# Notebook: an 83-residue minibinder on an archaeal DNA methyltransferase

Target, methylated-DNA–protein-cysteine methyltransferase from Archaea (possibly a single domain): MDGGEIRRVLETPIGGVEIRTDGRRLKALSLTHARPTRGGDRDALFEELERYFRGEPVTFADVDVDLTGSTEFEREVYKATRAIPFGKVATYGQIAKAIGRPNAQRAVGQALGKNPTSIVIPCHRVVASDGGLGGFTGGLHWKRKLLRLEGILP

Starting design, minibinder: DVERLRRLIRELRRDFRQAEREFRAAMRRHRRRLRDQGDTLTEEEKEKIRAGMRGLLRDYRQYRQQVRELVEEFREEIREELQ

Modelled complex:
Amino acid sequence: MDGGEIRRVLETPIGGVEIRTDGRRLKALSLTHARPTRGGDRDALFEELERYFRGEPVTFADVDVDLTGSTEFEREVYKATRAIPFGKVATYGQIAKAIGRPNAQRAVGQALGKNPTSIVIPCHRVVASDGGLGGFTGGLHWKRKLLRLEGILP
Amino acid sequence: DVERLRRLIRELRRDFRQAEREFRAAMRRHRRRLRDQGDTLTEEEKEKIRAGMRGLLRDYRQYRQQVRELVEEFREEIREELQ
């Protein structure tokens, strides 16, 4: 009986954002077509997400993400990815280099595919060096919407 | 409800048509570069451009397939709602 996990689906200009938290740490954040849930408090994360979806360069730096299920390699990838500023991109190779593993770009992509918290760990900002977008959990339509919000795509 | 799902399908298709236009424009730029600058580019530079074109095509095909799958999922939900 430790199911203190709280689920919300927030309505945003680009679609639904599903959030799962244990009241202390963010456990999941994903984009969804599910209907918004009713109620819920206007906590700090909610207010940061509202600002983000208005186009403000929110960093989410104070959001504590639960990475208990992630490997050390995955945590290094997520830390480097969180450092990419709003409105900027990095390539998979640049992330691999930044974590001291310059030949690991395929593994970086695999780690980003397992990202539990889209937006807060901004995996949409990681792109292919050849001009392609690469992948995104939930589909490339979400990645394009996020990049457009940030002014990276027209 | 059924109308919400129909709206989601329309939005996915609209967004895909925009991405398709961007993909076609990017491919045209690469082809022009190879045609117009081919005599001044090294073979290594030409291969990088061709690899980029292959990556763009792979992304486009993946995105097209993902949109087709999502649309079918929403159509199945519509059929279930109408039972």
């Amino acid at each position: 009986m430790d199911g203190g996990e709280i689920r919300r689906v927030l309505e945003t200009p680009i679609g639904g954002v599903e959030i799962r938290t244990d009241g202390r740490r963010l456990k999941a954040l994903s984009l969804t077509h599910a209907r918004p849930t009713r109620g819920g408090d206007r906590d700090a994360l909610f207010e940061e997400l509202e600002r983000y979806f208005r186009g403000e360069p929110v960093t989410f730096a104070d959001v504590d993400v639960d990475l208990t299920g992630s490997t050390e390699f995955e945590r290094e990838v997520y830390k480097a990815t969180r450092a990419i500023p709003f409105g900027k991109v990095a390539t998979y190779g640049q992330i691999a280099k930044a974590i001291g593993r310059p030949n690991a770009q395929r593994a970086v992509g695999q780690a980003l595919g397992k990202n539990p918290t889209s937006i807060v760990i901004p995996c949409h900002r990681v792109v292919a060096s050849d001009g392609g977008l690469g992948g995104f959990t939930g589909g490339l339509h979400w990645k394009r919407k996020l990049l457009r919000l940030e002014g990276i795509l027209p | 409800d059924v109308e919400r799902l129909r709206r989601l399908i329309r939005e996915l298709r609209r967004d895909f048509r925009q991405a398709e236009r961007e993909f076609r424009a990017a491919m045209r730029r690469h082809r022009r570069r190879l045609r117009d600058q081919g005599d001044t580019l090294t073979e290594e530079e030409k291969e990088k451009i061709r690899a980029g074109m292959r990556g763009l095509l792979r992304d486009y095909r993946q995105y097209r397939q993902q949109v087709r799958e999502l649309v079918e999922e929403f159509r199945e939900e519509i059929r279930e709602e109408l039972q």

The target belongs to a family of proteins that repair alkylated DNA. The starting binder is mostly two helices. On helix 1, R4 lay against target R35 and hydrogen-bonded through its side chain to the backbone of H33, despite the like charge of R35. L8 also packed on H33, L12 on H141 and A19 on R144, while D15 and E22 formed salt bridges with K145 and R144. On helix 2, D59 packed on G132, and its side chain hydrogen-bonded to the backbone of L133. Y63 covered L140, H141 and R144, Q66 hydrogen-bonded to the backbone of L140, and F74 packed on H33. The site is therefore a mix of basic side chains, histidines and exposed loop backbone.

Structures and outcomes alike are computed: each verdict rests on how a structure prediction model scored the interface, and nothing was tested in an assay. Each variant was compared with the baseline, meaning the best design up to that point.

## R4W + G55A + Q66E

Three substitutions were made together. R4 touched H33 and R35 as described, G55 on helix 2 only grazed target D130, and Q66 held the backbone of L140. The variant was predicted to bind far better than the starting design and became the baseline. W4 kept the hydrogen bond to H33 and packed on R35 and P36. A55 packed on D130, and E66 kept its hydrogen bond while adding packing on G139 and L140. Elsewhere, R7 paired with E11 and E22 with R148, though Y63 lost L140 and A19 lost R144. An aromatic ring in place of a cation beside R35 probably helped, but the three contributions cannot be separated.

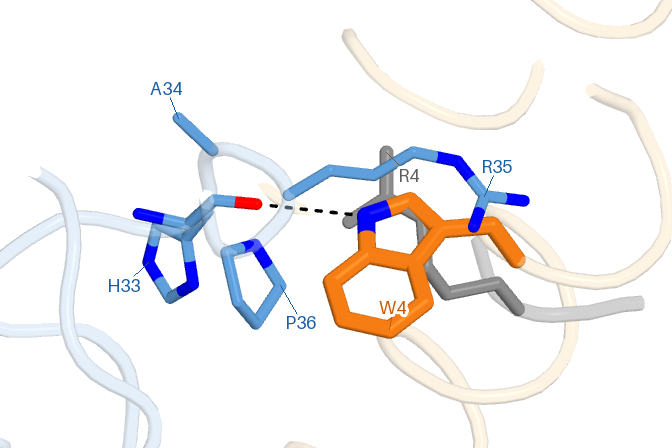
Close-up of R4W, with the old side chain in gray, the new one in orange and target residues H33, A34, R35 and P36 in blue. Only one of the repeated predictions is pictured each time, with dashes for its possible hydrogen bonds; the text goes by what most predictions agree on, which may be fewer bonds.

## D1H

D1, in the loop at the binder's start, formed a salt bridge with target R35. Its substitution by histidine was predicted to be neutral, and the baseline stayed as it was. H1 made only slight contact with R35. The acidic partner was gone at little predicted cost, so this terminal salt bridge probably contributes little.

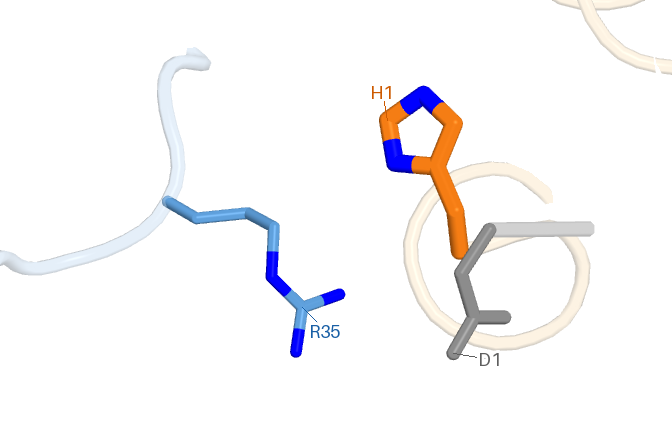
Close-up of D1H beside target residue R35.

## D59T

In the baseline, D59 on helix 2 packed on target G132 and L133, and its side chain hydrogen-bonded to the backbone of L133. Threonine here was predicted to be severely damaging, and D59 was retained. T59 made only loose contact with G132, L133 and L140, and the hydrogen bond disappeared. E66 also lost its packing on L140. The shorter, uncharged side chain probably fills this spot poorly.

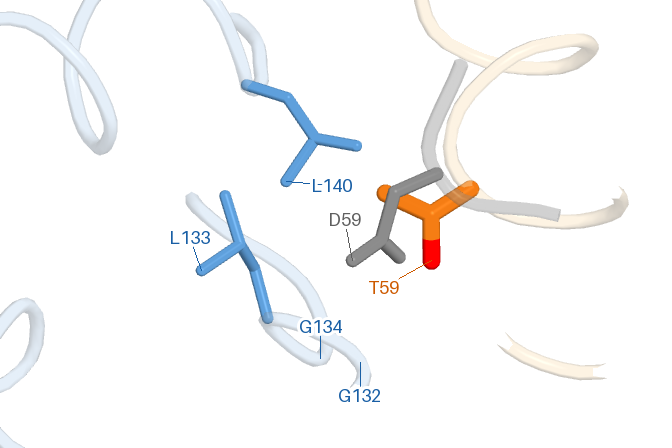
Close-up of D59T with target residues G132, L133, G134 and L140.

## L12K

L12, on helix 1, sat lightly against target H33 and H141. With lysine in its place, the variant underperformed the baseline in silico and was not carried forward. The contact list had grown, however: K12 hydrogen-bonded to both histidines and packed on H33, while L70 gained packing on both. The new contacts do not explain the decline. One possibility is the cost of placing a charged side chain where a greasy one had been.

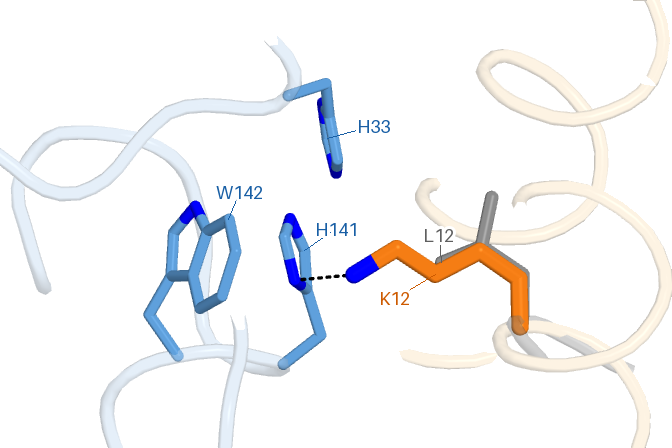
Close-up of L12K with target residues H33, H141 and W142.

## D15E + Q62W + E66V

This variant altered three contact positions. D15 formed a salt bridge with target K145, Q62 packed on L140, and E66 packed on G139 and L140 while hydrogen-bonding to the L140 backbone. Predicted affinity decreased greatly, and the baseline stood. The model gave no reliable placement for the variant, so its contacts cannot be read. Valine cannot make the side-chain hydrogen bond of E66, but the damage cannot be assigned to any one of the three.

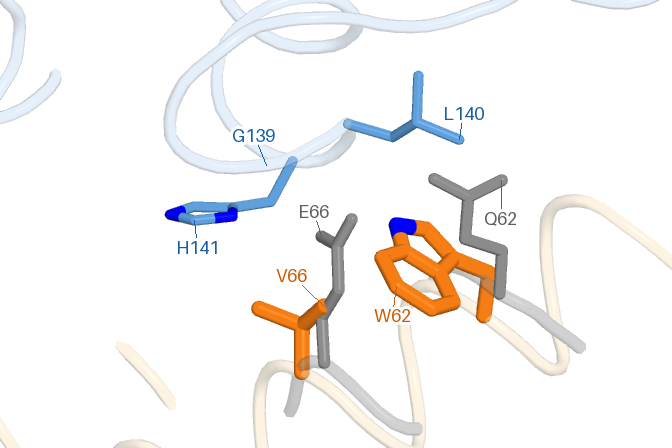
Close-up of Q62W and E66V with target residues G139, L140 and H141.

## D59M + E66M + F74H

Here the substitutions fell at D59, which held G132 and L133; at E66, which held G139 and L140; and at F74, which packed on H33. The combination was predicted to be severely damaging and was dropped. Again the binding pose was too uncertain to interpret. Two acidic side chains had become greasy and an aromatic one more polar, a broad change in chemistry. D59T had already shown position 59 to be sensitive, but the share of each substitution here is unknown.

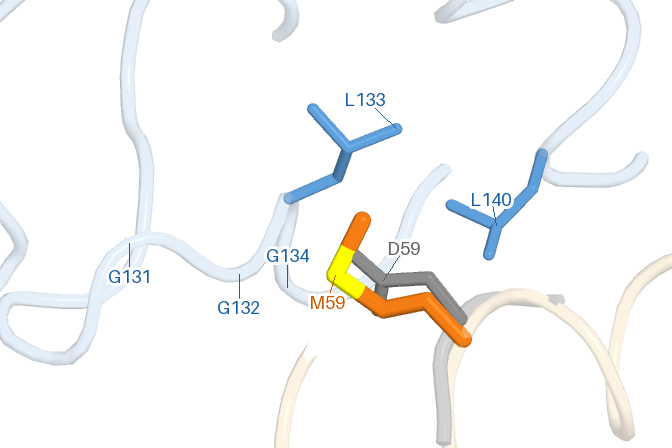
Close-up of D59M laid onto the earlier design's pose, with target residues G131, G132, L133, G134 and L140.

## D1L

The terminal D1, with its salt bridge to target R35, was replaced by leucine. Predicted affinity was essentially unchanged, and D1 stayed. L1 packed on R35 instead of pairing with it. Together with D1H, this suggests that the charge at position 1 is dispensable in the model.

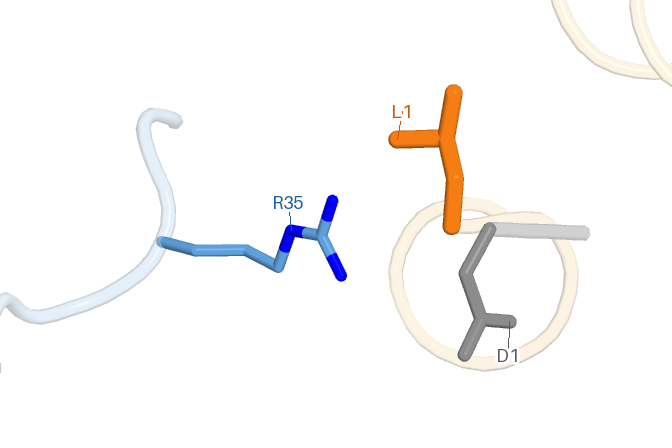
Close-up of D1L beside target residue R35.

## A19I

A19, on helix 1, brushed against target R144 in the baseline. Isoleucine at this position was predicted to weaken binding, so the alanine was kept. The larger side chain did pack on R144, and D59 picked up packing on L140. More contact did not mean a better prediction; the added bulk may be crowding the helix against the target.

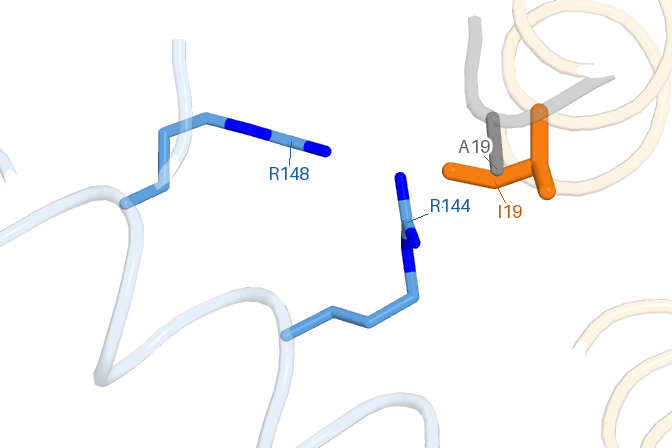
Close-up of A19I with target residues R144 and R148.

## D15N + G52Q + E66D

D15 paired with target K145, G52 on helix 2 lay at the edge of D130, and E66 held G139 and L140. With all three substituted, the variant fell far below the baseline in silico, which remained in place. No trustworthy pose emerged. D15N removes a charge, G52Q adds bulk and E66D shortens an acid; any of these could matter, and this variant does not separate them.

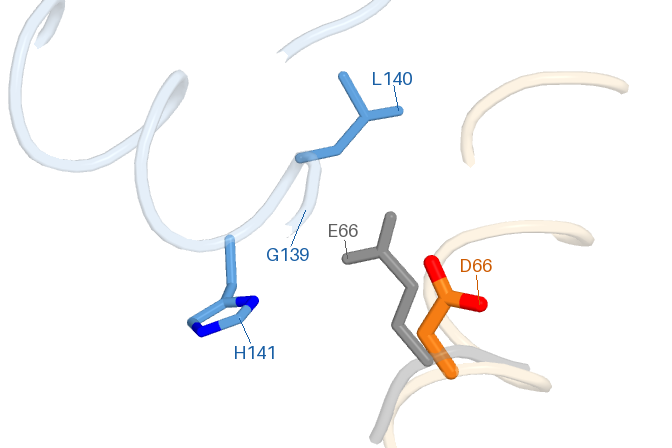
Close-up of E66D laid onto the earlier design's pose, with target residues G139, L140 and H141.

## D15A + A19L + A55V

The three positions were D15, paired with target K145; A19, close to R144; and A55, packed on D130. The result was a large drop in predicted affinity, and none of the substitutions was kept. A15 had no lasting contact with the target, L19 packed on R144, and V55 still packed on D130. Y63 gained L140, but D59 lost its packing on L133. As with A19I, extra bulk at position 19 coincided with a poorer prediction, though it was not isolated here.

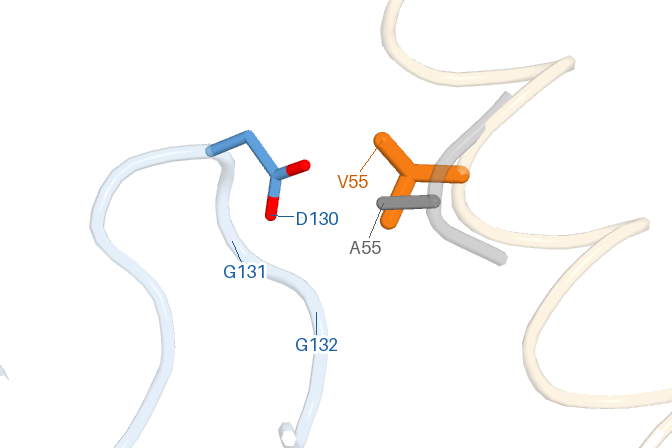
Close-up of A55V with target residues D130, G131 and G132.

## R7P + Q62M + L70Y

R7, on helix 1, formed a salt bridge with target E11. On helix 2, Q62 packed on L140, and L70 sat near H33 and H141. This combination was predicted to be severely damaging, leaving the baseline unchanged. The model could not place the variant with confidence. Proline tends to disrupt helices and also removes the positive charge at position 7, which makes it a plausible contributor, but not a proven one.

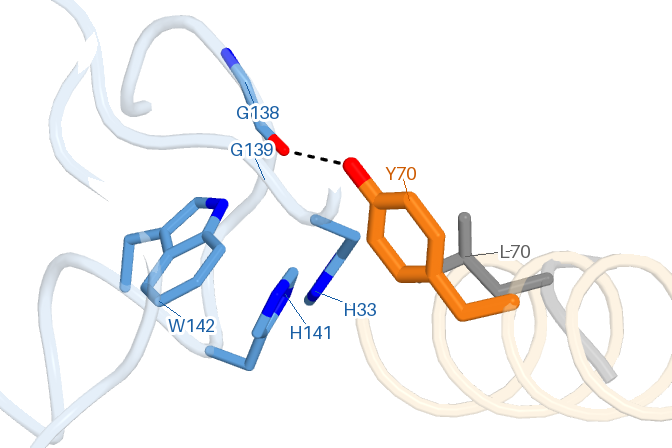
Close-up of L70Y with target residues H33, G138, G139, H141 and W142.

## R7D + A51E + F74Y

R7 paired with target E11, A51 skimmed D130, and F74 packed on H33. Substituting all three made the variant far worse than the baseline by prediction, and it was set aside. Its pose was unreliable. R7D and A51E each put an acid near an acidic target residue, so charge repulsion is a reasonable suspicion. The effect of F74Y cannot be told apart from theirs.

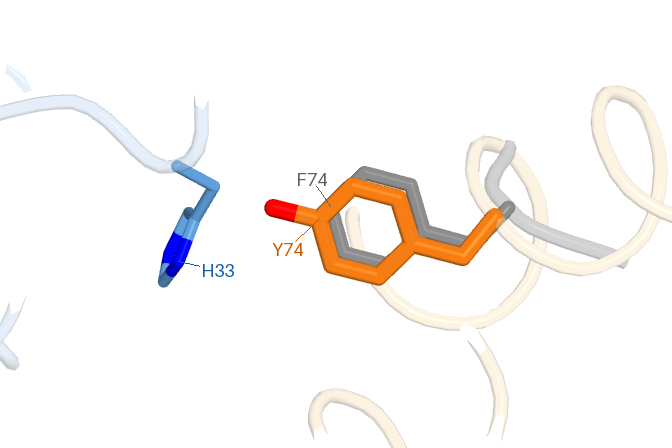
Close-up of F74Y with target residue H33.

## R58F

R58, on helix 2, formed a salt bridge with target D130. Phenylalanine in its place was predicted to be damaging, and arginine was retained. F58 found no stable contact with the target. A greasy ring probably suits the surroundings of an acidic residue less well than a positive charge does.

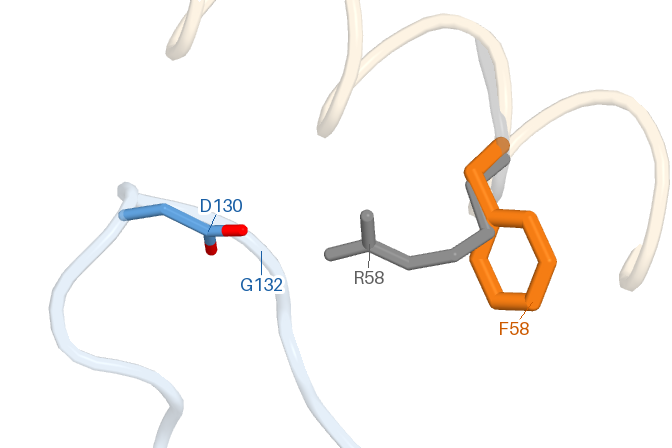
Close-up of R58F with target residues D130 and G132.

## L8I + D15S + E22P

All three positions lie on helix 1. L8 packed on target H33, D15 paired with K145, and E22 paired with R144 and R148. The combination was predicted to be tolerated, with no meaningful change, so the baseline was kept. I8 still packed on H33, S15 only skirted K145, and P22 packed on P154. The conservative exchange at L8 is easy to accept. The loss of the salt bridges, and a proline within a helix, would be expected to cost more, and the contacts do not fully explain why they did not.

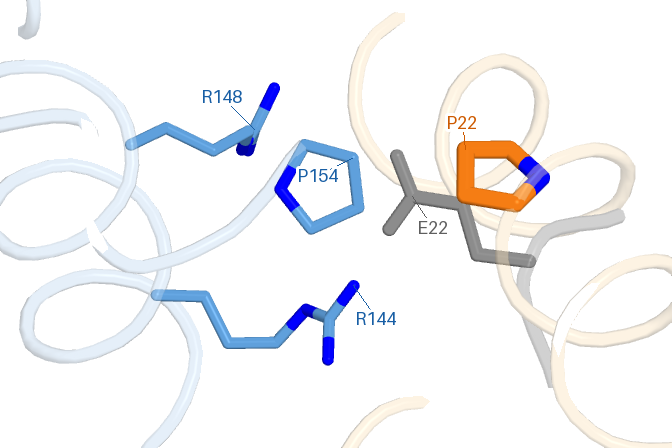
Close-up of E22P with target residues R144, R148 and P154.

## A55E

A55 packed closely on target D130. Glutamate there caused a large predicted loss of affinity, and alanine stayed. The variant had no dependable pose. Since this was a single substitution, the loss can be assigned to it: a larger, negatively charged side chain facing D130 probably brings repulsion.

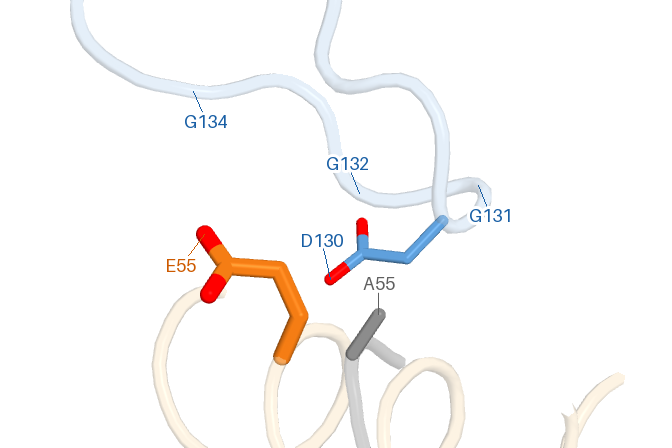
Close-up of A55E with target residues D130, G131, G132 and G134.

## D59Q

D59 packed on target G132 and L133 and hydrogen-bonded to the L133 backbone. Glutamine proved severely damaging in the prediction, and D59 was kept once more. Q59 preserved the hydrogen bond and the packing on L133 but lost G132, while L70 gained H141. The hydrogen bond alone is therefore not enough; the compact, charged shape of aspartate probably matters too.

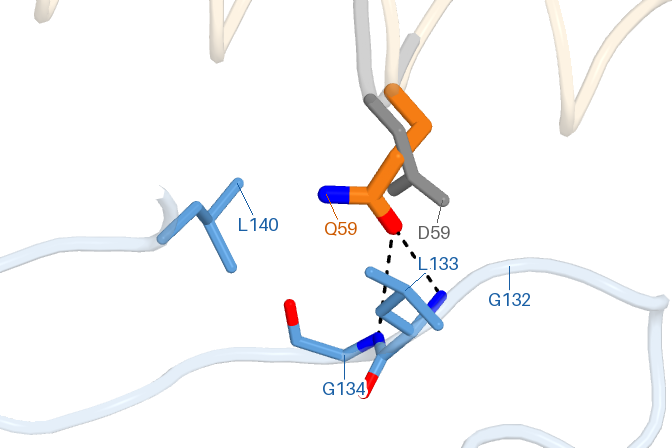
Close-up of D59Q with target residues G132, L133, G134 and L140.

## Y63M

Y63, on helix 2, packed on target H141 and R144. With methionine there, the variant outperformed the baseline in silico and replaced it. M63 packed on the same two residues, and A19 regained its packing on R144. The contacts barely changed, so the reason is uncertain; a slimmer, more flexible side chain may fit better between them.

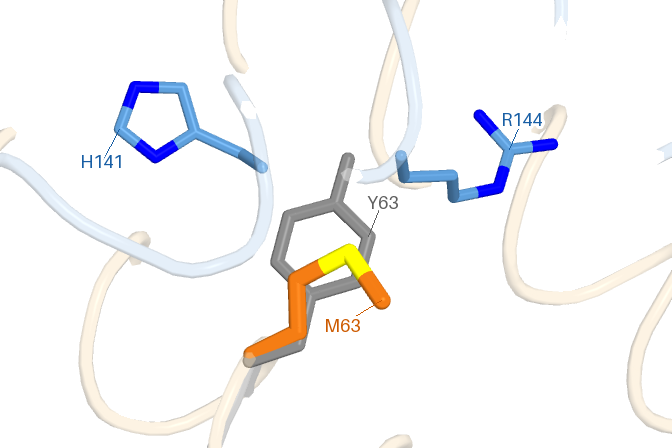
Close-up of Y63M with target residues H141 and R144.

## R58K

In the new baseline, which carried M63, R58 still formed its salt bridge with target D130. Lysine was predicted to be neutral here, and arginine stayed. K58 made no lasting contact. Set beside R58F, this suggests that a positive charge near D130 is acceptable even without a defined salt bridge.

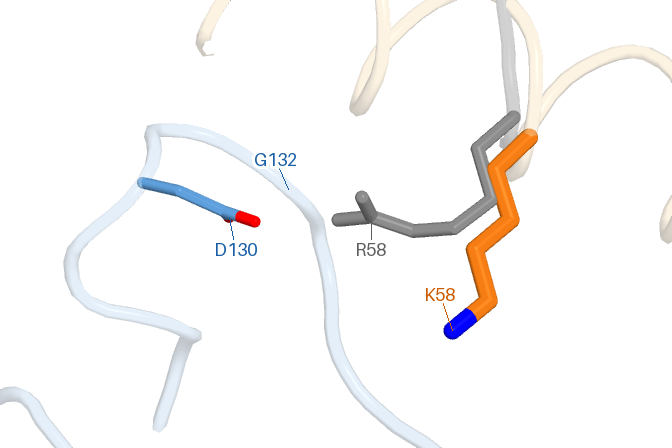
Close-up of R58K with target residues D130 and G132.

## The final design

The best design overall carried R4W, G55A, Q66E and Y63M, and its predicted affinity was far above that of the starting design.

Final design, minibinder: DVEWLRRLIRELRRDFRQAEREFRAAMRRHRRRLRDQGDTLTEEEKEKIRAGMRALLRDYRQMRQEVRELVEEFREEIREELQ

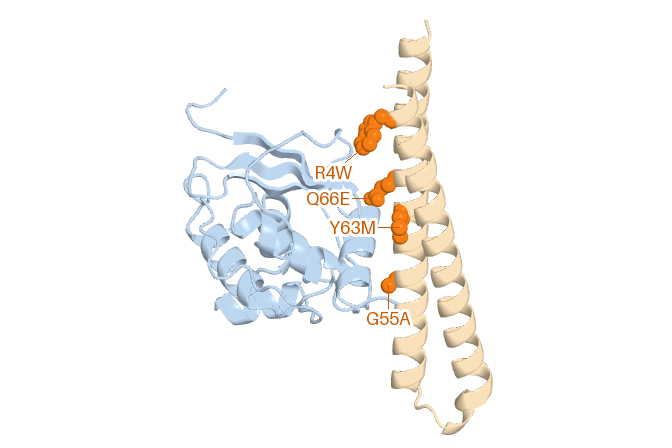
The whole final complex, with the target in pale blue, the binder in pale orange and the side chains that differ from the start as orange spheres.

## What this target wants from a binder

The predictions favor an aspartate at position 59, against G132 and L133. Threonine and glutamine each failed badly there on their own, even though glutamine kept the hydrogen bond. Position 55, facing D130, calls for a small neutral side chain: glutamate was severely damaging alone, and valine appeared only in a failed combination. Nearby, position 58 favors a positive charge over an aromatic ring.

Around H141 and R144, methionine at 63 is favored over tyrosine. Position 19 is best left small, and position 12 greasy rather than charged. Against H33 and R35, tryptophan at 4 is a good choice, as is glutamate at 66 against G139 and L140, but both arrived together with G55A, so their separate worth is unknown. Replacements at E66, F74, R7 and Q62 appeared only in failed groups, which is a reason for caution rather than proof.

Position 1 is permissive, and the salt bridges of D15 and E22 look dispensable in at least one combination. Above all, the predictions advise against adding acids near D130 and against judging a substitution by its number of contacts: L12K and A19I both gained contacts and were still predicted to bind less well.